How can a small protein hold on to a surface where oily side chains lie right beside positive charges? It has to cover the hydrocarbon without stranding those charges away from water. That was the problem posed by our target, a nucleotidyl transferase of the AbiEii/AbiGii toxin family from Thermodesulfobacteriota. All the structures and binding effects that follow were computed, and none was measured.

The target sequence: MSGEAVIHIDILSDAQKKVLPALGKALANTDFYLAGGTALALQVGHRQSMDFDWFIPKLGDPEILFNRLKSLDIVFEIQSISFETVYLSIGTIQMSFIGYEYPMLQPKVLWTEFGVHLAGMNDIACMKLSAIASRGSRKDFF

The starting minibinder, 64 residues long: PIPYRYYRRLKNFDETFRRIAISQLIQIYKSDPDDEDIQDLLVLLGMTEEEFLELVEEQEEANQ

The two are predicted to dock like this:
Amino acid sequence: MSGEAVIHIDILSDAQKKVLPALGKALANTDFYLAGGTALALQVGHRQSMDFDWFIPKLGDPEILFNRLKSLDIVFEIQSISFETVYLSIGTIQMSFIGYEYPMLQPKVLWTEFGVHLAGMNDIACMKLSAIASRGSRKDFF
Amino acid sequence: PIPYRYYRRLKNFDETFRRIAISQLIQIYKSDPDDEDIQDLLVLLGMTEEEFLELVEEQEEANQ
Repeated sequence: MSGEAVIHIDILSDAQKKVLPALGKALANTDFYLAGGTALALQVGHRQSMDFDWFIPKLGDPEILFNRLKSLDIVFEIQSISFETVYLSIGTIQMSFIGYEYPMLQPKVLWTEFGVHLAGMNDIACMKLSAIASRGSRKDFF
Repeated sequence: PIPYRYYRRLKNFDETFRRIAISQLIQIYKSDPDDEDIQDLLVLLGMTEEEFLELVEEQEEANQ
């Protein structure tokens, strides 16, 4: 199945599945992609995963993101805004939107059902190892 | 799930990445054995939980 991944949507809760159609439309035609534990679990199916961690080469002005969400009548609550980082929730679902300037090693995976991209497995591995190393030295950030 | 397909790709990706991942997995396990990153790193390494726990036990016995 060239160009399509087998996606294990069963690792998501019903609440997560309910937000994906509108969220996918909000992020369509942007450079956002899903990575982190949920992107891995969607591709492997090894565990449940609760959060969505979105990445983009440059986040820029967060009002652009907020306006895209508002234009689709998505109700969200901002948890924090910092340099190139937004944490927010949609209902009970926690989400991050993070600027990530490093180029990807492999093509992103298109999740056709919702029109969003996932980072490829090698990129998820590199990003996770890097994040874990940073967490170990900077515990006050988590 | 068919984890072997994904495990094989990562296992052959880079010996350096594999060594780094094993090192971090051990550090995470010692710090918080319930950390979700453990499951994620095991998948990425192509290592079962049983294999990993045997590795940890062997390492602890060698250090005593």

The binder's first helix laid Phe17, Ala21, Gln24 and Ile28 along the target's Cys126, Leu129 and Ile132. Its second helix and the preceding loop brought Asp35, Glu36, Asp37 and Asp40 up to the target's Arg47, Lys128 and Arg135.

Our model suggested that Asp35Ile + Asp40Ile severely hindered recognition of the target. Asp35, in the loop, had paired with the target's Arg135, while Asp40 had bridged its Arg47 and Lys128 and hydrogen-bonded to its His46. Isoleucine can do none of that, and no reliable pose emerged. Lost charge pairing was the likely cause, though either mutation could have been responsible.

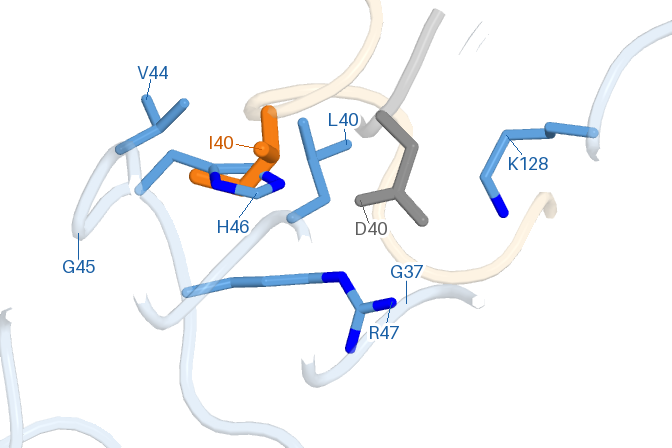
Asp40Ile laid onto the earlier pose near the target's His46, Arg47 and Lys128, with the old side chain gray, the new one orange and target residues blue. Throughout, dashed lines are the polar contacts of just the one model drawn; the text counts only contacts that most of the models share.

The binder carrying Ile2Leu + Glu36Gln roughly matched the best design so far, still the starting one, in predicted binding. Position 2 made no lasting contact either way. Gln36 gave up the salt bridge to the target's Arg47 but still leaned against it, and binder Tyr7 gained a hydrogen bond to the backbone of the target's Pro103. This particular charge seemed dispensable.

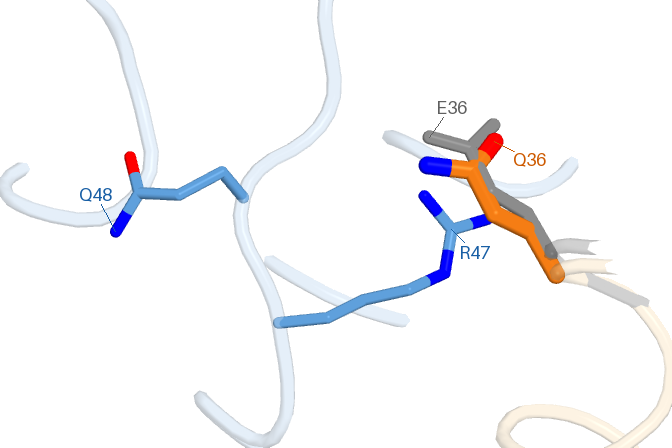
Glu36Gln beside the target's Arg47 and Gln48.

For Asp14Arg + Gln27Tyr, the computed verdict was neutral. Neither original residue, both on the first helix, had engaged the target. Arg14 stayed free and Tyr27 only grazed the target's Asp140, while binder Phe13 picked up its Leu105 to no evident benefit.

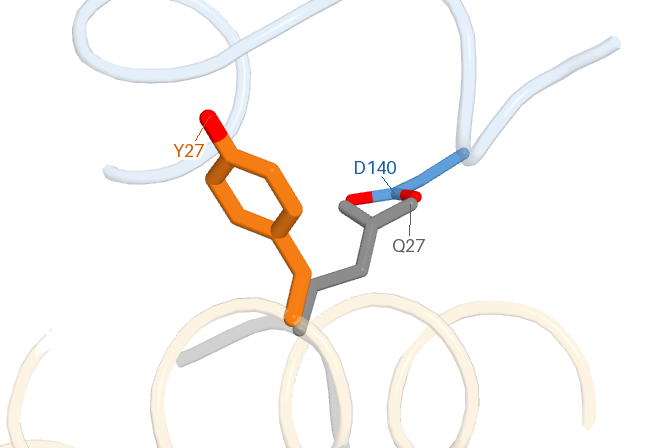
Gln27Tyr near the target's Asp140.

Predicted binding after Pro1Ser + Tyr6Phe was essentially unchanged. Neither the chain's first residue nor position 6 held on to the target, before or after, so adding one hydroxyl and removing another had little to act on.

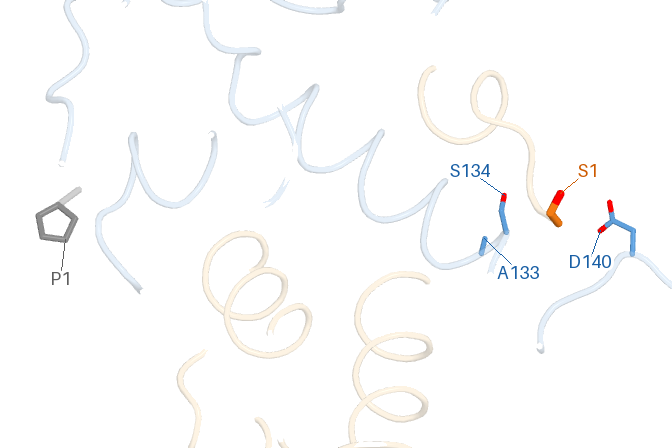
Pro1Ser, with the old binder laid onto the new pose, near the target's Ala133, Ser134 and Asp140.

Ile20Leu + Leu41Ile made the binder bind worse, by our calculation. Position 20 lost its light touch on the target's Leu129, as binder Gln24 lost its packing there. On the second helix, residue 41 moved from the target's Ile132 to Leu129. Both swaps only relocated a branch in the side chain, which suggested that shape mattered here as well as oiliness.

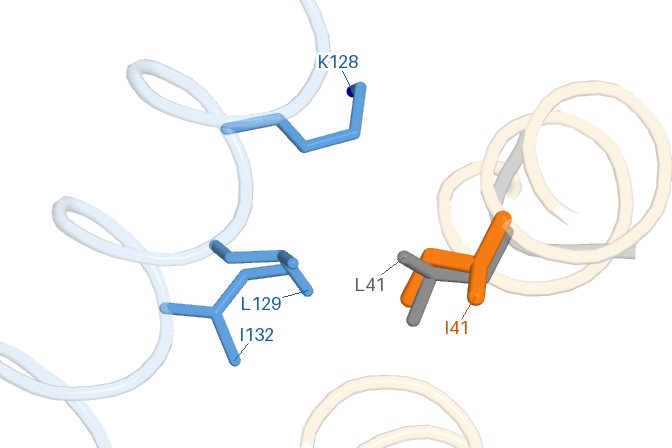
Leu41Ile among the target's Lys128, Leu129 and Ile132.

The Gln39His + Asp40Met variant, set against the best design so far, was a far weaker predicted binder and had no dependable pose. Gln39 had rested on the target's Arg47, and methionine could not replace the salt bridges of Asp40. Both designs lacking Asp40 had now fared very badly, which implicated that carboxylate, although neither changed it alone.

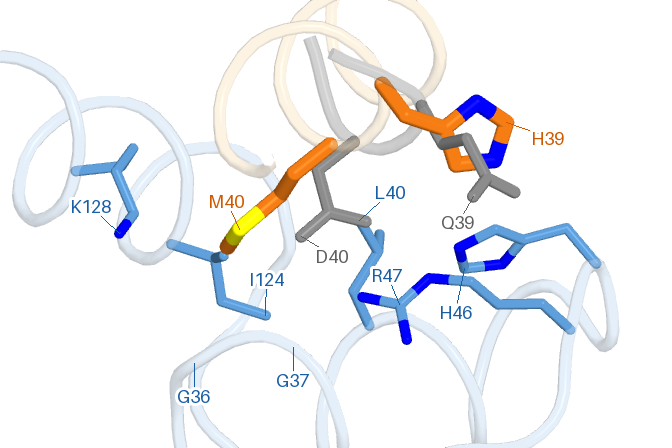
Gln39His + Asp40Met near the target's His46, Arg47 and Lys128.

The model indicated that Phe13Tyr + Leu41Asp greatly impaired recognition. Binder Phe13 had packed against the target's Asn122, and Leu41 against its Ile132; afterwards the binder could not be placed with confidence. Pressing a carboxylate onto hydrocarbon costs it its water, a plausible explanation, though the new tyrosine may have contributed.

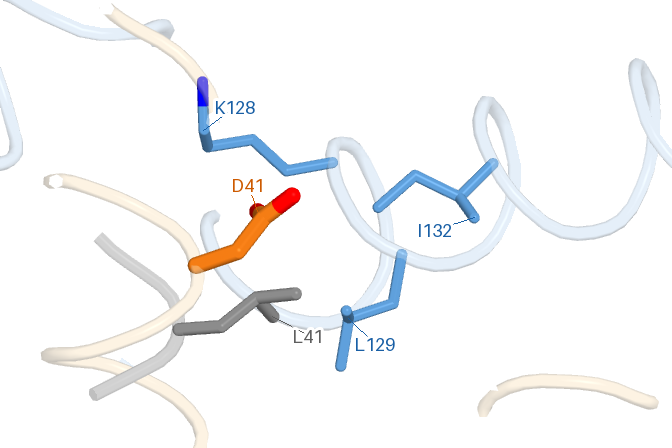
Leu41Asp near the target's Lys128, Leu129 and Ile132.

With Pro1Tyr + Gln39Val, the binder was expected to perform about as well as the best design so far. Tyr1 just brushed the target's Tyr102, and residue 39 traded packing on the target's Arg47 for packing on His46. Apparently the glutamine's amide was not required.

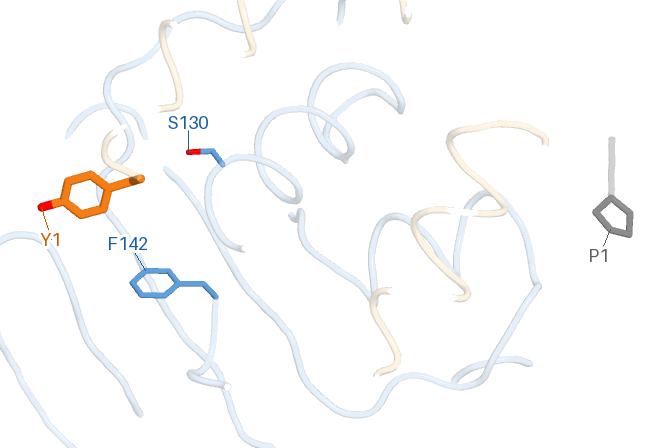
Pro1Tyr, with the old binder laid onto the new pose, near the target's Ser130 and Phe142.

Looking at Ile2Leu + Leu41Met, the predicted verdict was favorable. Leu2 remained out of contact. Where Leu41 had met the target's Ile132, Met41 lay against Lys128 and Leu129. An unbranched, flexible chain can settle along both a leucine and the hydrocarbon stem of a lysine, so methionine was the likelier contributor. Both mutations were carried forward in the new best design so far, where binder Tyr4, Tyr7 and Arg8 also met the target.

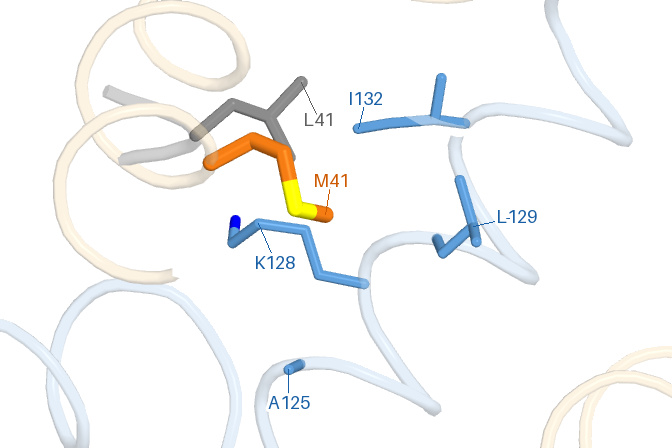
Leu41Met among the target's Ala125, Lys128, Leu129 and Ile132.

Computed binding after Phe17Leu + Asp37Glu was reduced. The ring of Phe17 had covered the target's Ala125, Cys126 and Leu129; leucine kept no steady hold there, and binder Ala21 came away from Leu129. Glu37 still paired with the target's Lys128 but lost Arg135 and Ile132. Keeping a residue's chemical class had evidently not preserved its fit at either position.

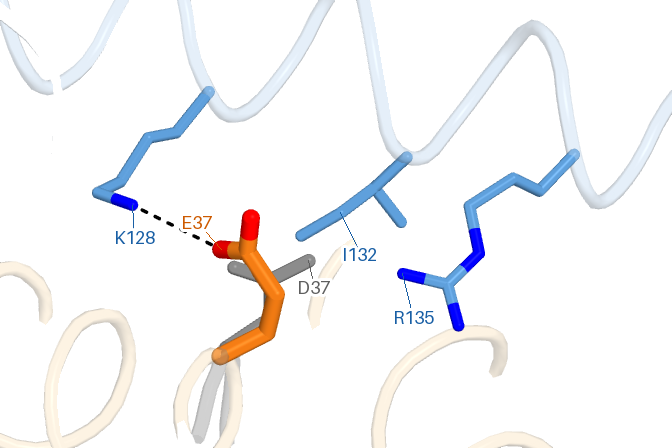
Asp37Glu beside the target's Lys128, Ile132 and Arg135.

Leu2Ser + Tyr7Glu left the binder binding much as before, according to the prediction. Position 2 stayed free, while Glu7 abandoned the tyrosine's packing on the target's Leu129, Ser130 and Ala133. The pose shifted and binder Ile20 settled onto Leu129, perhaps making up the loss.

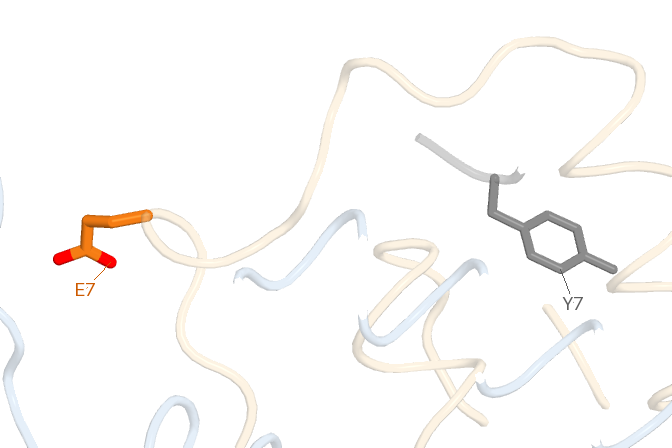
Tyr7Glu, with the old binder laid onto the new pose and no target residue near enough to draw.

The Arg8Glu + Leu25Thr variant was a weaker predicted binder than the best design so far. On the first helix, Arg8 had packed on the target's Pro103 and hydrogen-bonded to its backbone, and Leu25 had skimmed Ile132. Neither replacement kept contact. The binder moved, its Met41 reaching the target's Ile132 and its Phe17 leaving Ala125. Glutamate cannot donate that hydrogen bond, but the smaller threonine could also have mattered.

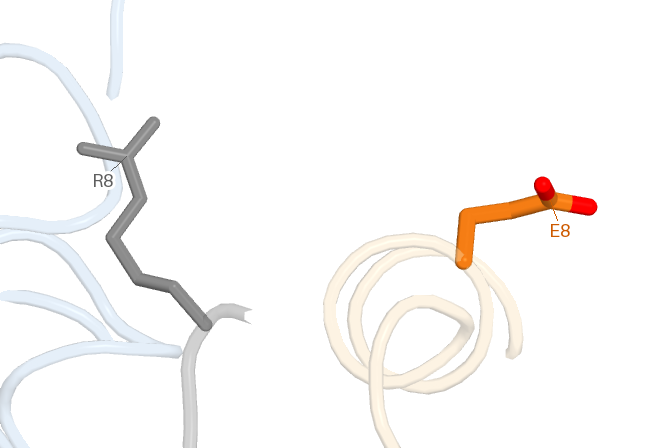
Arg8Glu, with the old binder laid onto the new pose and no target residue within drawing range.

Our model suggested that Leu2Pro + Arg8Gln had little effect on recognition. Pro2 sat clear of the target. Gln8 retained the hydrogen bond to the backbone of the target's Pro103 and packed on Leu105 instead. In this pose, a neutral donor seemed to serve as well as a charged one.

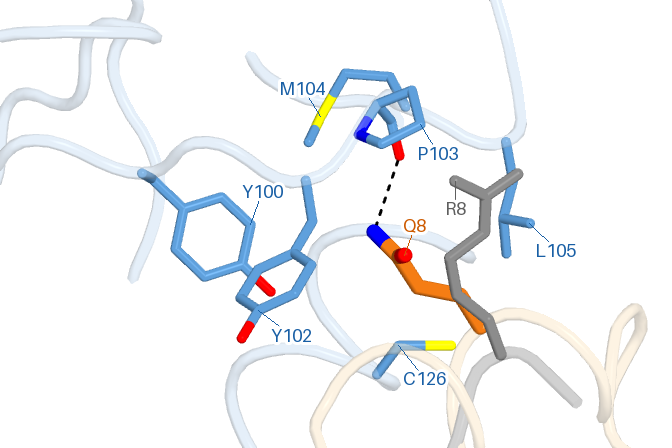
Arg8Gln near the target's Tyr102, Pro103 and Leu105.

The binder bearing Tyr4Leu + Tyr7Glu was predicted to be about level with the best design so far. Tyr4 had rested on the target's Tyr100 and Tyr102, and both new residues lost contact. Binder Ile20 again took up the target's Leu129, while Met41 let go of it. These aromatic contacts near the binder's N-terminus therefore looked optional.

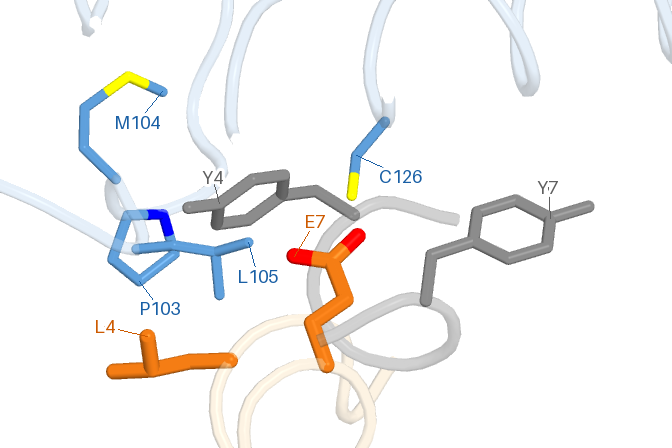
Tyr4Leu + Tyr7Glu, with the old binder laid onto the new pose, near the target's Pro103, Leu105 and Cys126.

For Leu2Ile + Phe17Val, the computed verdict was unfavorable. Position 2 again touched nothing steadily. Val17 scarcely reached the target's Leu129 and left Ala125 and Cys126, and a new contact between binder Met41 and the target's Ile132 did not make up for it. Since position 2 had tolerated so much, the missing ring was the probable cause.

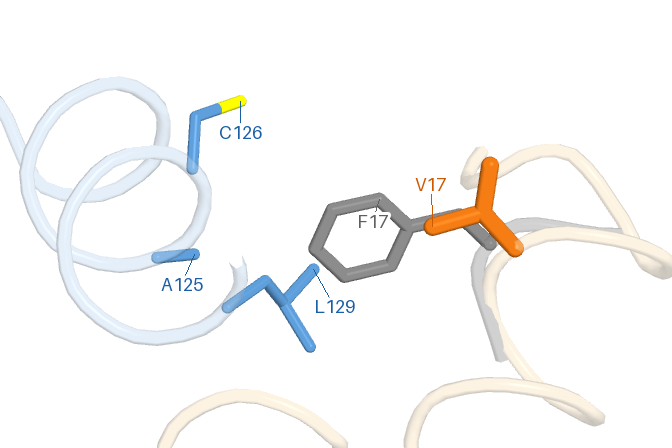
Phe17Val facing the target's Ala125, Cys126 and Leu129.

Predicted binding after Pro1Val + Gln27Arg was improved. Val1 was as detached as the proline. Gln27 had made no lasting contact, but in a shifted pose Arg27 hydrogen-bonded to the backbone of the target's Ile132. Arginine's long reach and donor-rich tip suit a backbone carbonyl, and may explain a gain that the earlier design with tyrosine here had not shown. Both mutations were kept, giving a new best design so far.

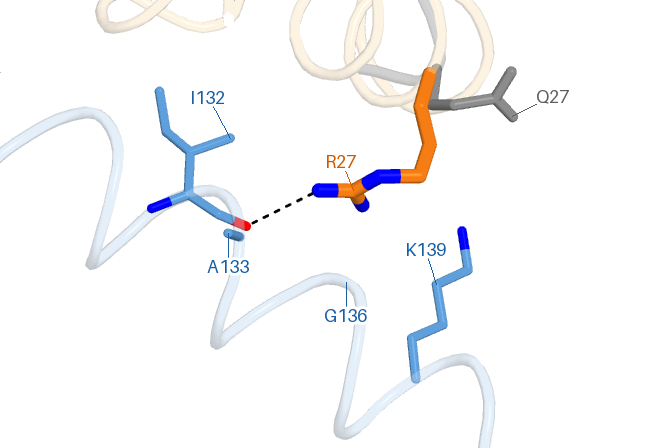
Gln27Arg near the target's Ile132, Ala133, Gly136 and Lys139.

Phe17Met + Ala21Gly made the binder bind much worse in the model. Both residues had packed on the target's Leu129 and now only grazed it, and position 17 also lost Ala125 and Cys126. As the pose moved, binder Met41 gained the target's Ile132, but Gln24 left Ala133 and Gln39 left His46. Methionine lacks the ring's broad face, and glycine both removes a methyl and loosens a helix, so the two may have compounded each other.

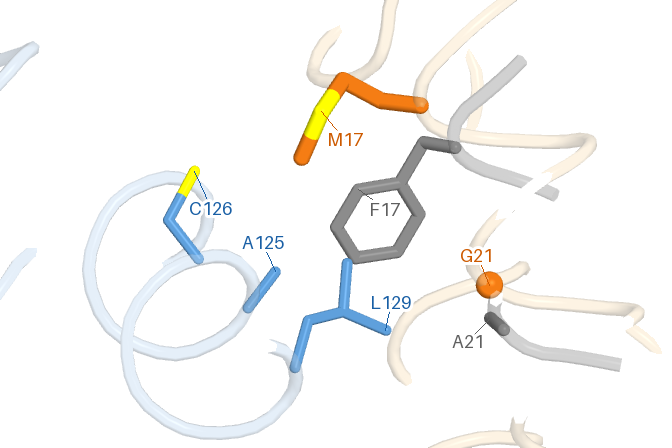
Phe17Met + Ala21Gly opposite the target's Ala125, Cys126 and Leu129.

The best design overall thus carried Pro1Val + Ile2Leu + Gln27Arg + Leu41Met. It had a confidently modelled interface and better predicted binding than the start.

Its sequence: VLPYRYYRRLKNFDETFRRIAISQLIRIYKSDPDDEDIQDMLVLLGMTEEEFLELVEEQEEANQ

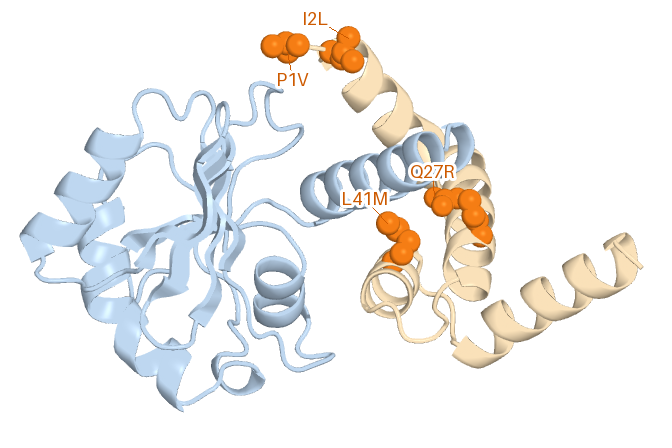
The final complex, with the target pale blue, the binder pale orange and the side chains that differ from the start as orange spheres.

So what did this target want? Remembering that mutations always came in pairs, the predictions favored a close hydrophobic fit over its Ala125, Cys126, Leu129 and Ile132. On the binder, that meant phenylalanine at 17, alanine at 21 and flexible methionine at 41, supported by Ile20, Ile28 and Leu44. They favored short carboxylates facing the target's Arg47, Lys128 and Arg135, above all Asp40, alongside Asp35 and Asp37, and a long hydrogen-bond donor such as arginine at 27. Binder positions 1, 2, 4, 7 and 36 were forgiving, and 39 accepted valine. The predictions argued against hydrophobic replacements for Asp40, against aspartate or isoleucine at 41, and against giving up the aromatic ring at 17.